Nanobody substitutions against an Mrr restriction endonuclease domain

A phenylalanine on one of the target's strands, set among other nonpolar side chains and close to a helix bearing tyrosine and histidine, was the most distinctive residue of this site. The target was a type IV restriction endonuclease Mrr domain-containing protein, possibly just one domain of it, and the binder was a 118-residue nanobody. All structures and binding outcomes here were computed, with no affinity measurements behind them.

Target sequence: MENISLIKNSKRIKQSMDFTSVQNRAIHPSDIDGILEFDDKYLFIIEMKFFGTNIPTGQKLVLQRIIDAWQETKRIGAIFKVEHKFTDDNIDVPLNLCFVTKIYSNKKWTKIKPQPFVKYLNRVGKKHKIYKCKF

Starting nanobody: EVQLVESGGGLVQAGGSLRLSCAASGSISSSRAMRWYRQAPGKQRELVASIWSDGSTDYVDSVKGRFTISRDNAENTLYLQMNSLKPEDTAVYYCWDENLFLDLDDYWGQGTQVTVSS

A model of the two together, with the target as the first chain:
Amino acid sequence: MENISLIKNSKRIKQSMDFTSVQNRAIHPSDIDGILEFDDKYLFIIEMKFFGTNIPTGQKLVLQRIIDAWQETKRIGAIFKVEHKFTDDNIDVPLNLCFVTKIYSNKKWTKIKPQPFVKYLNRVGKKHKIYKCKF
Amino acid sequence: EVQLVESGGGLVQAGGSLRLSCAASGSISSSRAMRWYRQAPGKQRELVASIWSDGSTDYVDSVKGRFTISRDNAENTLYLQMNSLKPEDTAVYYCWDENLFLDLDDYWGQGTQVTVSS
Repeated sequence: MENISLIKNSKRIKQSMDFTSVQNRAIHPSDIDGILEFDDKYLFIIEMKFFGTNIPTGQKLVLQRIIDAWQETKRIGAIFKVEHKFTDDNIDVPLNLCFVTKIYSNKKWTKIKPQPFVKYLNRVGKKHKIYKCKF
Repeated sequence: EVQLVESGGGLVQAGGSLRLSCAASGSISSSRAMRWYRQAPGKQRELVASIWSDGSTDYVDSVKGRFTISRDNAENTLYLQMNSLKPEDTAVYYCWDENLFLDLDDYWGQGTQVTVSS
């Protein structure tokens, strides 16, 4: 299956959030690269990084708090750190060419053997019968 | 390495009781939830019971009132007390640690066979 781009307004794709007016010494806005929610039961945050790059500490803590709060209600949540090696910053990085390398869930980070992210997601969906988690 | 070892199964007449045990390599008290699943021949593995870290429990409707999930943190052991057994409870029973939800390695143990004769 070919990937279909969801970008609907190419002129706005290069606009980024300028948060200088919403920051101080202690706080600035964080973003989330991607999020998947299934059936009011599963919440997966996707954080994409160039290979070997860490999630900044402040962003990491915010994402952990979101997942921890989600999981307090007997739901399943995770942060997937996905990595790529594309050096050309003028291209969009497709998730099917990324590798999941670390997972946060149950209040801890676990390093895993790198594996193709979409294949990993499909296996999670199949293993746990999350029918919408099929790509 | 995660290890889950089930025991306590056997052959029992309908109406009888069995108590299953599960020894886990990880601390049961640190798990979000411990669960029992069962798999009858030719069927998919199904959830039977869960015990959560706050001590609350959940059961599939077909076993409510008959089965009791519990844990002994001192012995690091999960239990399933099965009373009023029926032939349809015949299956291989497996324990499982919910903290393994996102780990795709197969940590299922050998299970323990429960056979309920009429």

Residues are numbered sequentially along each chain, not by an antibody scheme. At the start, the binder's CDR3 lay across that phenylalanine, target F80, and the helix running from Y120 to H128. CDR1 and CDR2 met the target around Q71, K74 and N106. Every substitution was in the binder, and each variant was made from the running best and compared with it.

The first variant was L102F in CDR3, where the leucine rested against target F80 and hydrogen-bonded through its backbone to Y120. Predicted binding was stronger, and the variant became the running best. The phenylalanine kept both contacts and also reached target F44, I76, A78, I103 and S105. Its broad ring probably filled a largely hydrophobic pocket that leucine had only partly occupied.

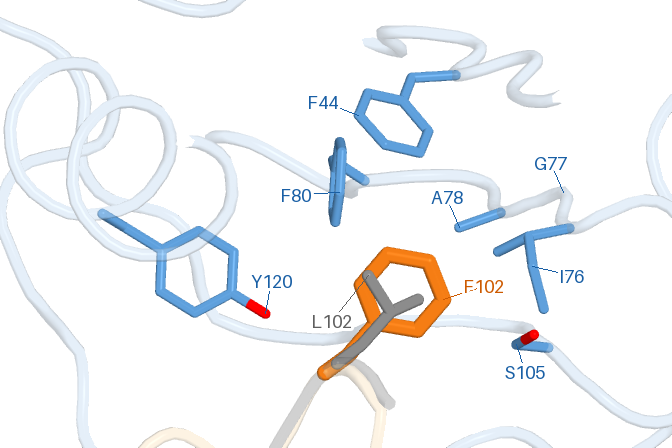
L102F with target F44, I76, G77, A78, F80, S105 and Y120; in the close-ups, the old side chain is gray, the new one orange and the target's residues blue. Throughout, dashed lines are the polar contacts of just the one model drawn; the text counts only contacts that most of the models share.

F101Q changed the neighboring CDR3 residue, whose ring lay against target Y42, I76 and H128 while its backbone hydrogen-bonded to H128. The variant was far inferior by the score and was dropped. It yielded no reliable model of the complex, so no new contacts could be read. A flexible polar amide was presumably a poor substitute for a ring among these aromatic and aliphatic side chains.

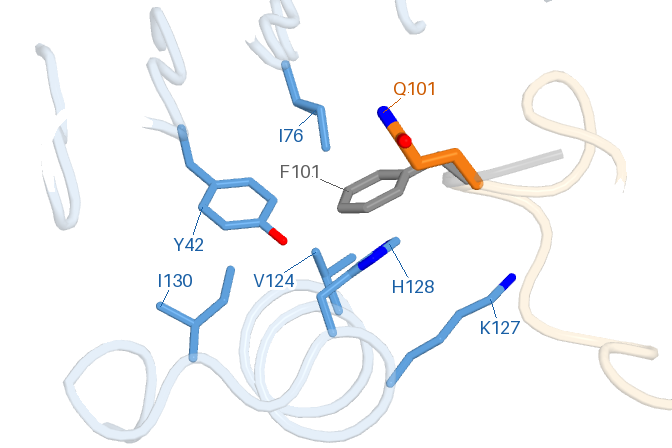
F101Q with target Y42, I76, V124, K127, H128 and I130.

S30T added a methyl group to a CDR1 serine that had no consistent contact with the target. It was predicted to be harmless but brought no gain, and it was not kept. The threonine also stayed clear of the target. Elsewhere, binder Q44 hydrogen-bonded to target K129 and binder W96 met target K127, without evident benefit.

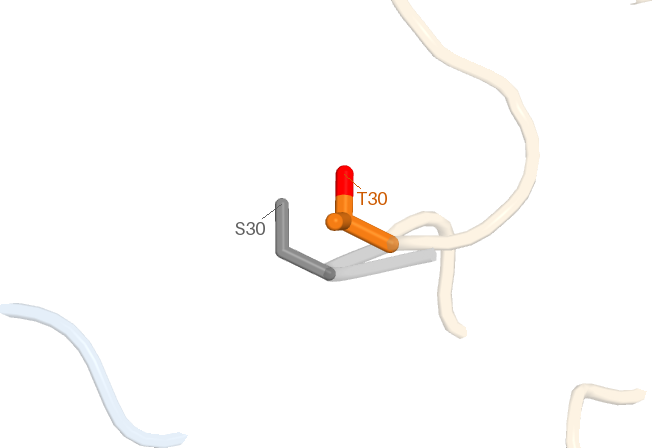
S30T, with no target residue near enough to be drawn.

N99R replaced a CDR3 asparagine that was hydrogen-bonded to target N106. This variant was superior by the score and was carried forward. The arginine only grazed N106, while binder R32 lost its contact with that residue and binder D58 lost a salt bridge to target K74. The contacts did not explain the gain.

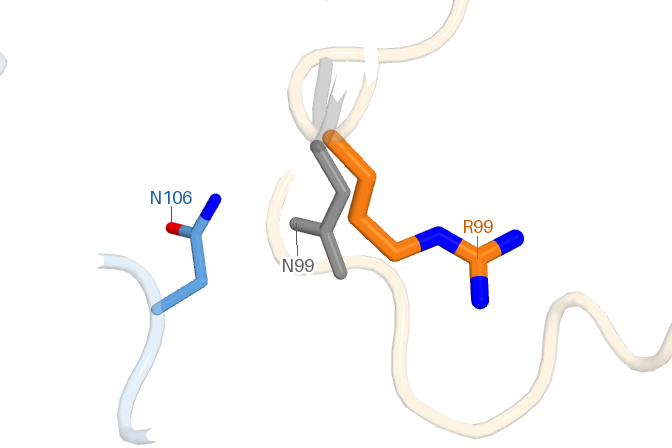
N99R beside target N106.

R99L then exchanged that arginine, with its faint touch on target N106, for a shorter, nonpolar side chain. Predicted binding was weaker, so the arginine stayed. Leucine sat more closely against N106, and binder E1 gained a salt bridge to target K108, but contacts from binder R32 to target Q71 and from binder W96 to target H128 disappeared. Closer contact at position 99 was evidently not enough, and this polar edge of the site may have suited a long, charged residue better.

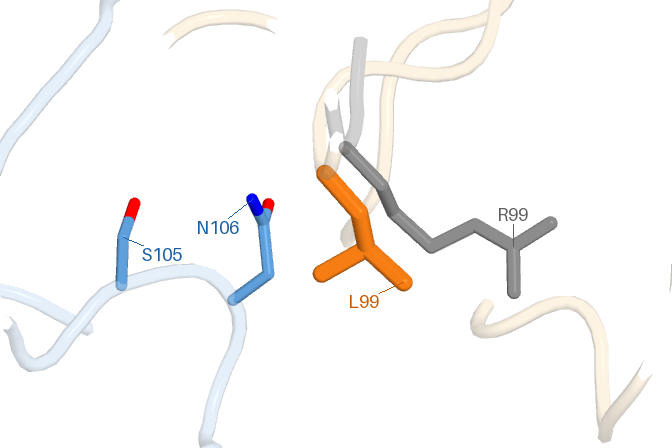
R99L with target S105 and N106.

In CDR2, W52K replaced a tryptophan that lay against target K74. The substitution was predicted to be harmful and was set aside. The new lysine hardly reached K74, binder S56 lost its hydrogen bond to that residue, and binder W96 parted from target H128. An indole offers a lysine a broad, electron-rich face, whereas a second lysine likely offered little surface and some repulsion.

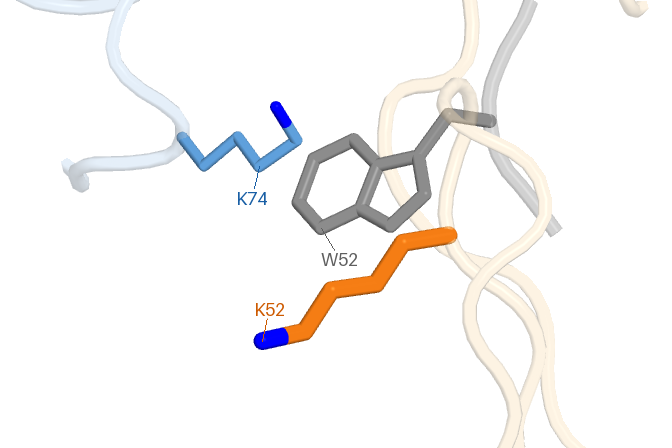
W52K beside target K74.

R32Y altered a CDR1 arginine that touched target Q71 and donated hydrogen bonds to the backbone of Q71 and R75. Predicted binding was stronger, making this the running best. The tyrosine lay against target Q71, E72, N106 and K107, and its backbone hydrogen-bonded to N106. Binder R99 also settled against N106, although binder W96 lost contact with target H128. Bridging the target's helix and the adjacent loop apparently outweighed the loss of the arginine's hydrogen bonds.

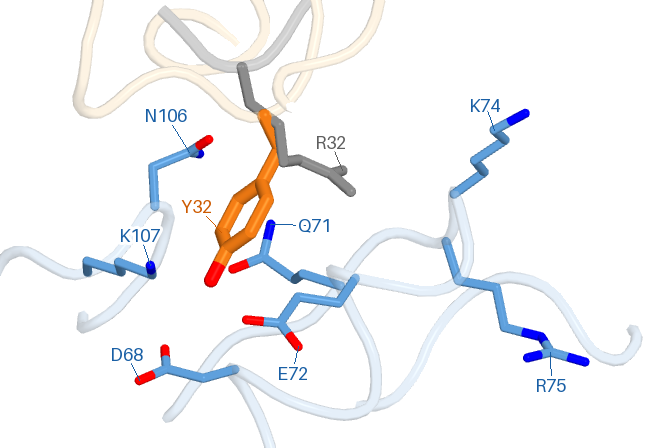
R32Y with target D68, Q71, E72, K74, R75, N106 and K107.

S30T was tried again in this background, where the serine now brushed target N106. The variant was level with the running best by the score, and serine was retained. Threonine made the same marginal contact, suggesting that the position was too peripheral for a methyl group to matter.

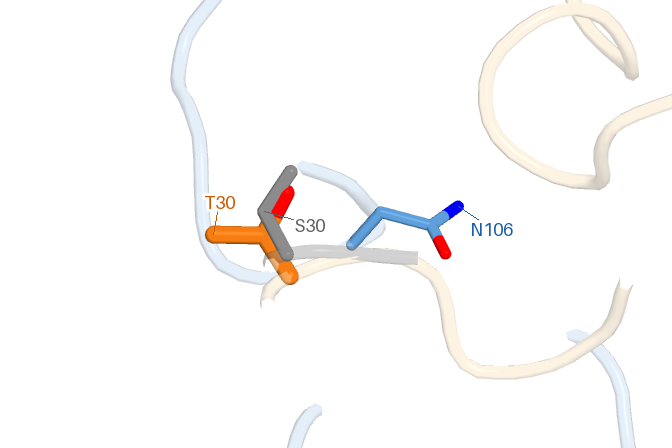
S30T beside target N106.

F101L put an aliphatic side chain in place of the CDR3 ring that contacted target Y42, I76 and H128. Predicted binding was much weaker, and the variant was discarded. The complex could not be modelled with confidence. Taken with the glutamine result, this suggested that hydrophobicity alone was insufficient and that the ring's size or flatness mattered.

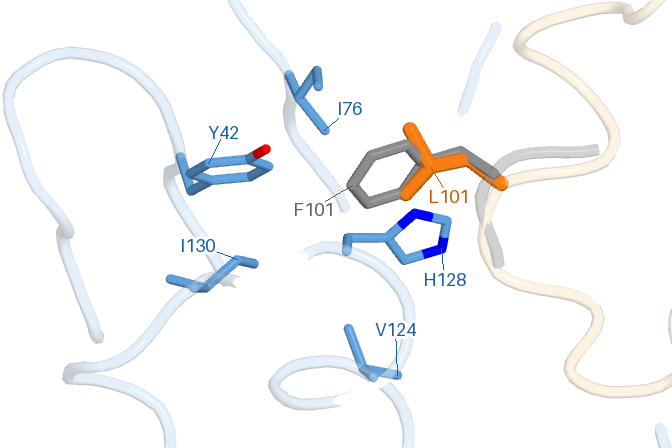
F101L with target Y42, I76, V124, H128 and I130.

S31G + D105S changed two loops at once. Binder S31 in CDR1 had only skimmed target N106, and binder D105 in CDR3 had hydrogen-bonded through its backbone to target K127. The pair was predicted to be helpful, and both substitutions were carried forward. The glycine remained at the fringe of N106, and the new serine had no persistent target contact. These contacts gave no reason for the improvement, and neither substitution could be credited alone.

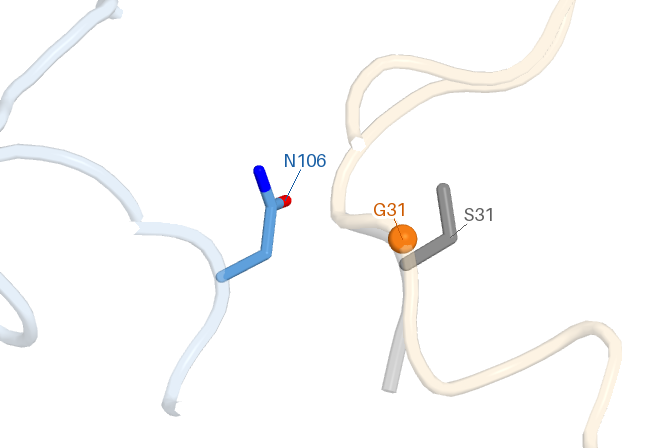
The S31G substitution beside target N106.

F102M placed a flexible thioether where the binder's ring now contacted target F44, I76, G77, A78, F80, I103, S105 and V124. By the score it was far inferior, and F102 remained. No dependable binding pose emerged. Methionine is nonpolar, but it probably could not reproduce the rigid, broad shape that fitted this pocket.

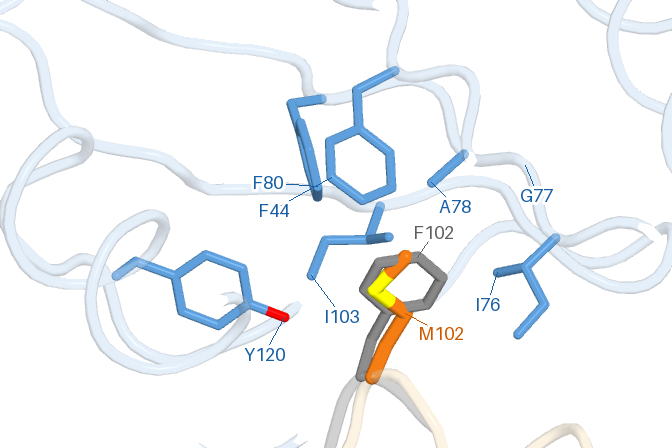
F102M with target F44, I76, G77, A78, F80, I103 and Y120.

W52F substituted a smaller aromatic ring for the CDR2 tryptophan against target K74. It was predicted to be very harmful and was not adopted. Phenylalanine still touched K74, but binder Y32 lost its contacts with target Q71 and E72 and its backbone hydrogen bond to N106. The larger indole may have helped hold CDR1 in position, a role that its own contact with the target did not reveal.

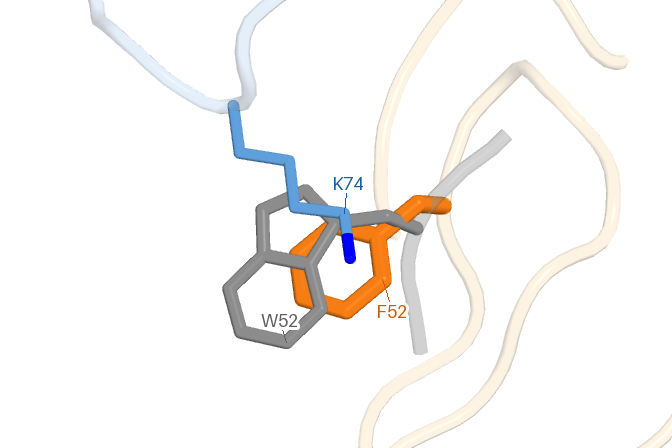
W52F beside target K74.

F102I introduced a beta-branched side chain in place of the ring seated among target F44, I76, F80 and their neighbors. Predicted binding was far weaker, leaving the running best unchanged. The modelled placement was too uncertain to assign contacts. Since the starting leucine had supported a pose, albeit in a different background, branching next to the backbone may have added to the cost of losing the ring.

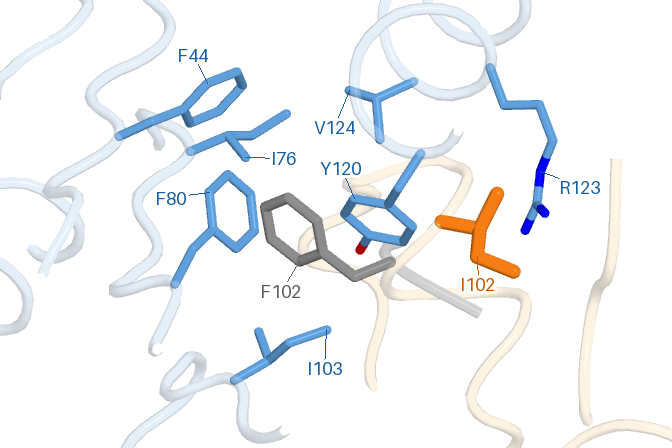
F102I with target F44, I76, F80, I103, Y120, R123 and V124.

D106S removed the charge from a CDR3 aspartate that made only glancing contact with target K127. The variant proved far inferior by the score, and the aspartate was kept. Serine formed a hydrogen bond to K127, yet binder Y32 lost its contacts with target E72 and K107 and its backbone bond to target N106. The aspartate may have supported the loop arrangement or complemented the site's positive charge, though the contacts did not establish either.

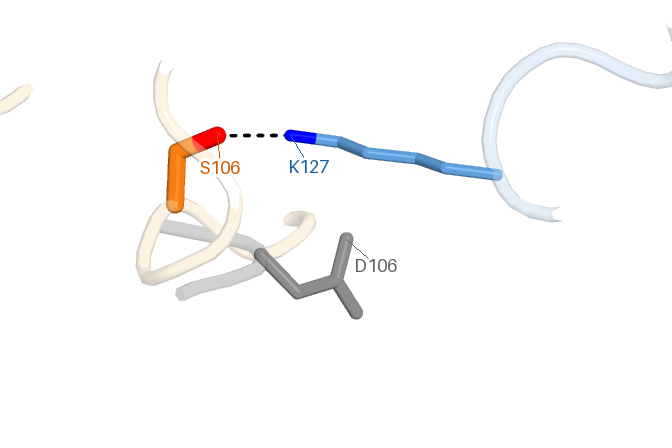
D106S beside target K127.

F102E put a carboxylate in place of the ring in the pocket around target F80. Predicted binding was much weaker, and the substitution was rejected. The variant had no trustworthy pose. Burying a charge among nonpolar side chains would be costly, which probably compounded the loss of the ring.

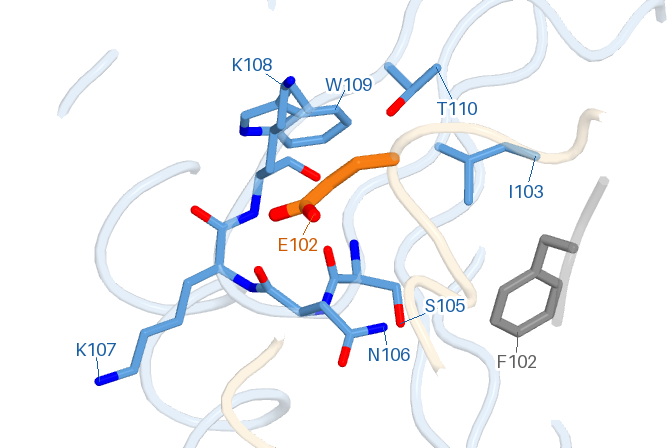
F102E, overlaid on the earlier design's pose, with target I103, S105, N106, K107, K108, W109 and T110.

The best design overall carried S31G + R32Y + N99R + L102F + D105S. It was far superior to the start by the score, although its predicted interface was only moderately confident.

Final nanobody: EVQLVESGGGLVQAGGSLRLSCAASGSISSGYAMRWYRQAPGKQRELVASIWSDGSTDYVDSVKGRFTISRDNAENTLYLQMNSLKPEDTAVYYCWDERLFFDLSDYWGQGTQVTVSS

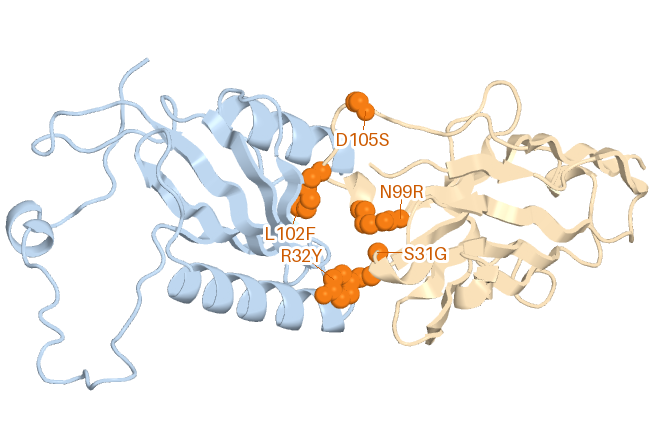
The whole final complex, with the target pale blue, the binder pale orange and the side chains that differ from the start as orange spheres.

For this target, the predictions favored two adjacent aromatic rings in CDR3: binder F102 in the pocket lined by target F44, I76, A78, F80 and I103, and binder F101 against target Y42, I76 and H128. Backbone hydrogen bonds from binder residues 101 to 103 and the nonpolar binder L104 held the loop along the target's Y120 to H128 helix, though positions 103 and 104 were never varied. Around this core, the predictions favored tyrosine at binder position 32, spanning target Q71 and N106, and tryptophan at 52 against target K74. They also preferred arginine at binder position 99 and aspartate at 106, for less clear reasons, while serine and threonine served equally at 30. They argued against aliphatic or polar replacements for either CDR3 ring, against a smaller ring or a lysine at 52, and against trading the charge at 106 for a local hydrogen bond.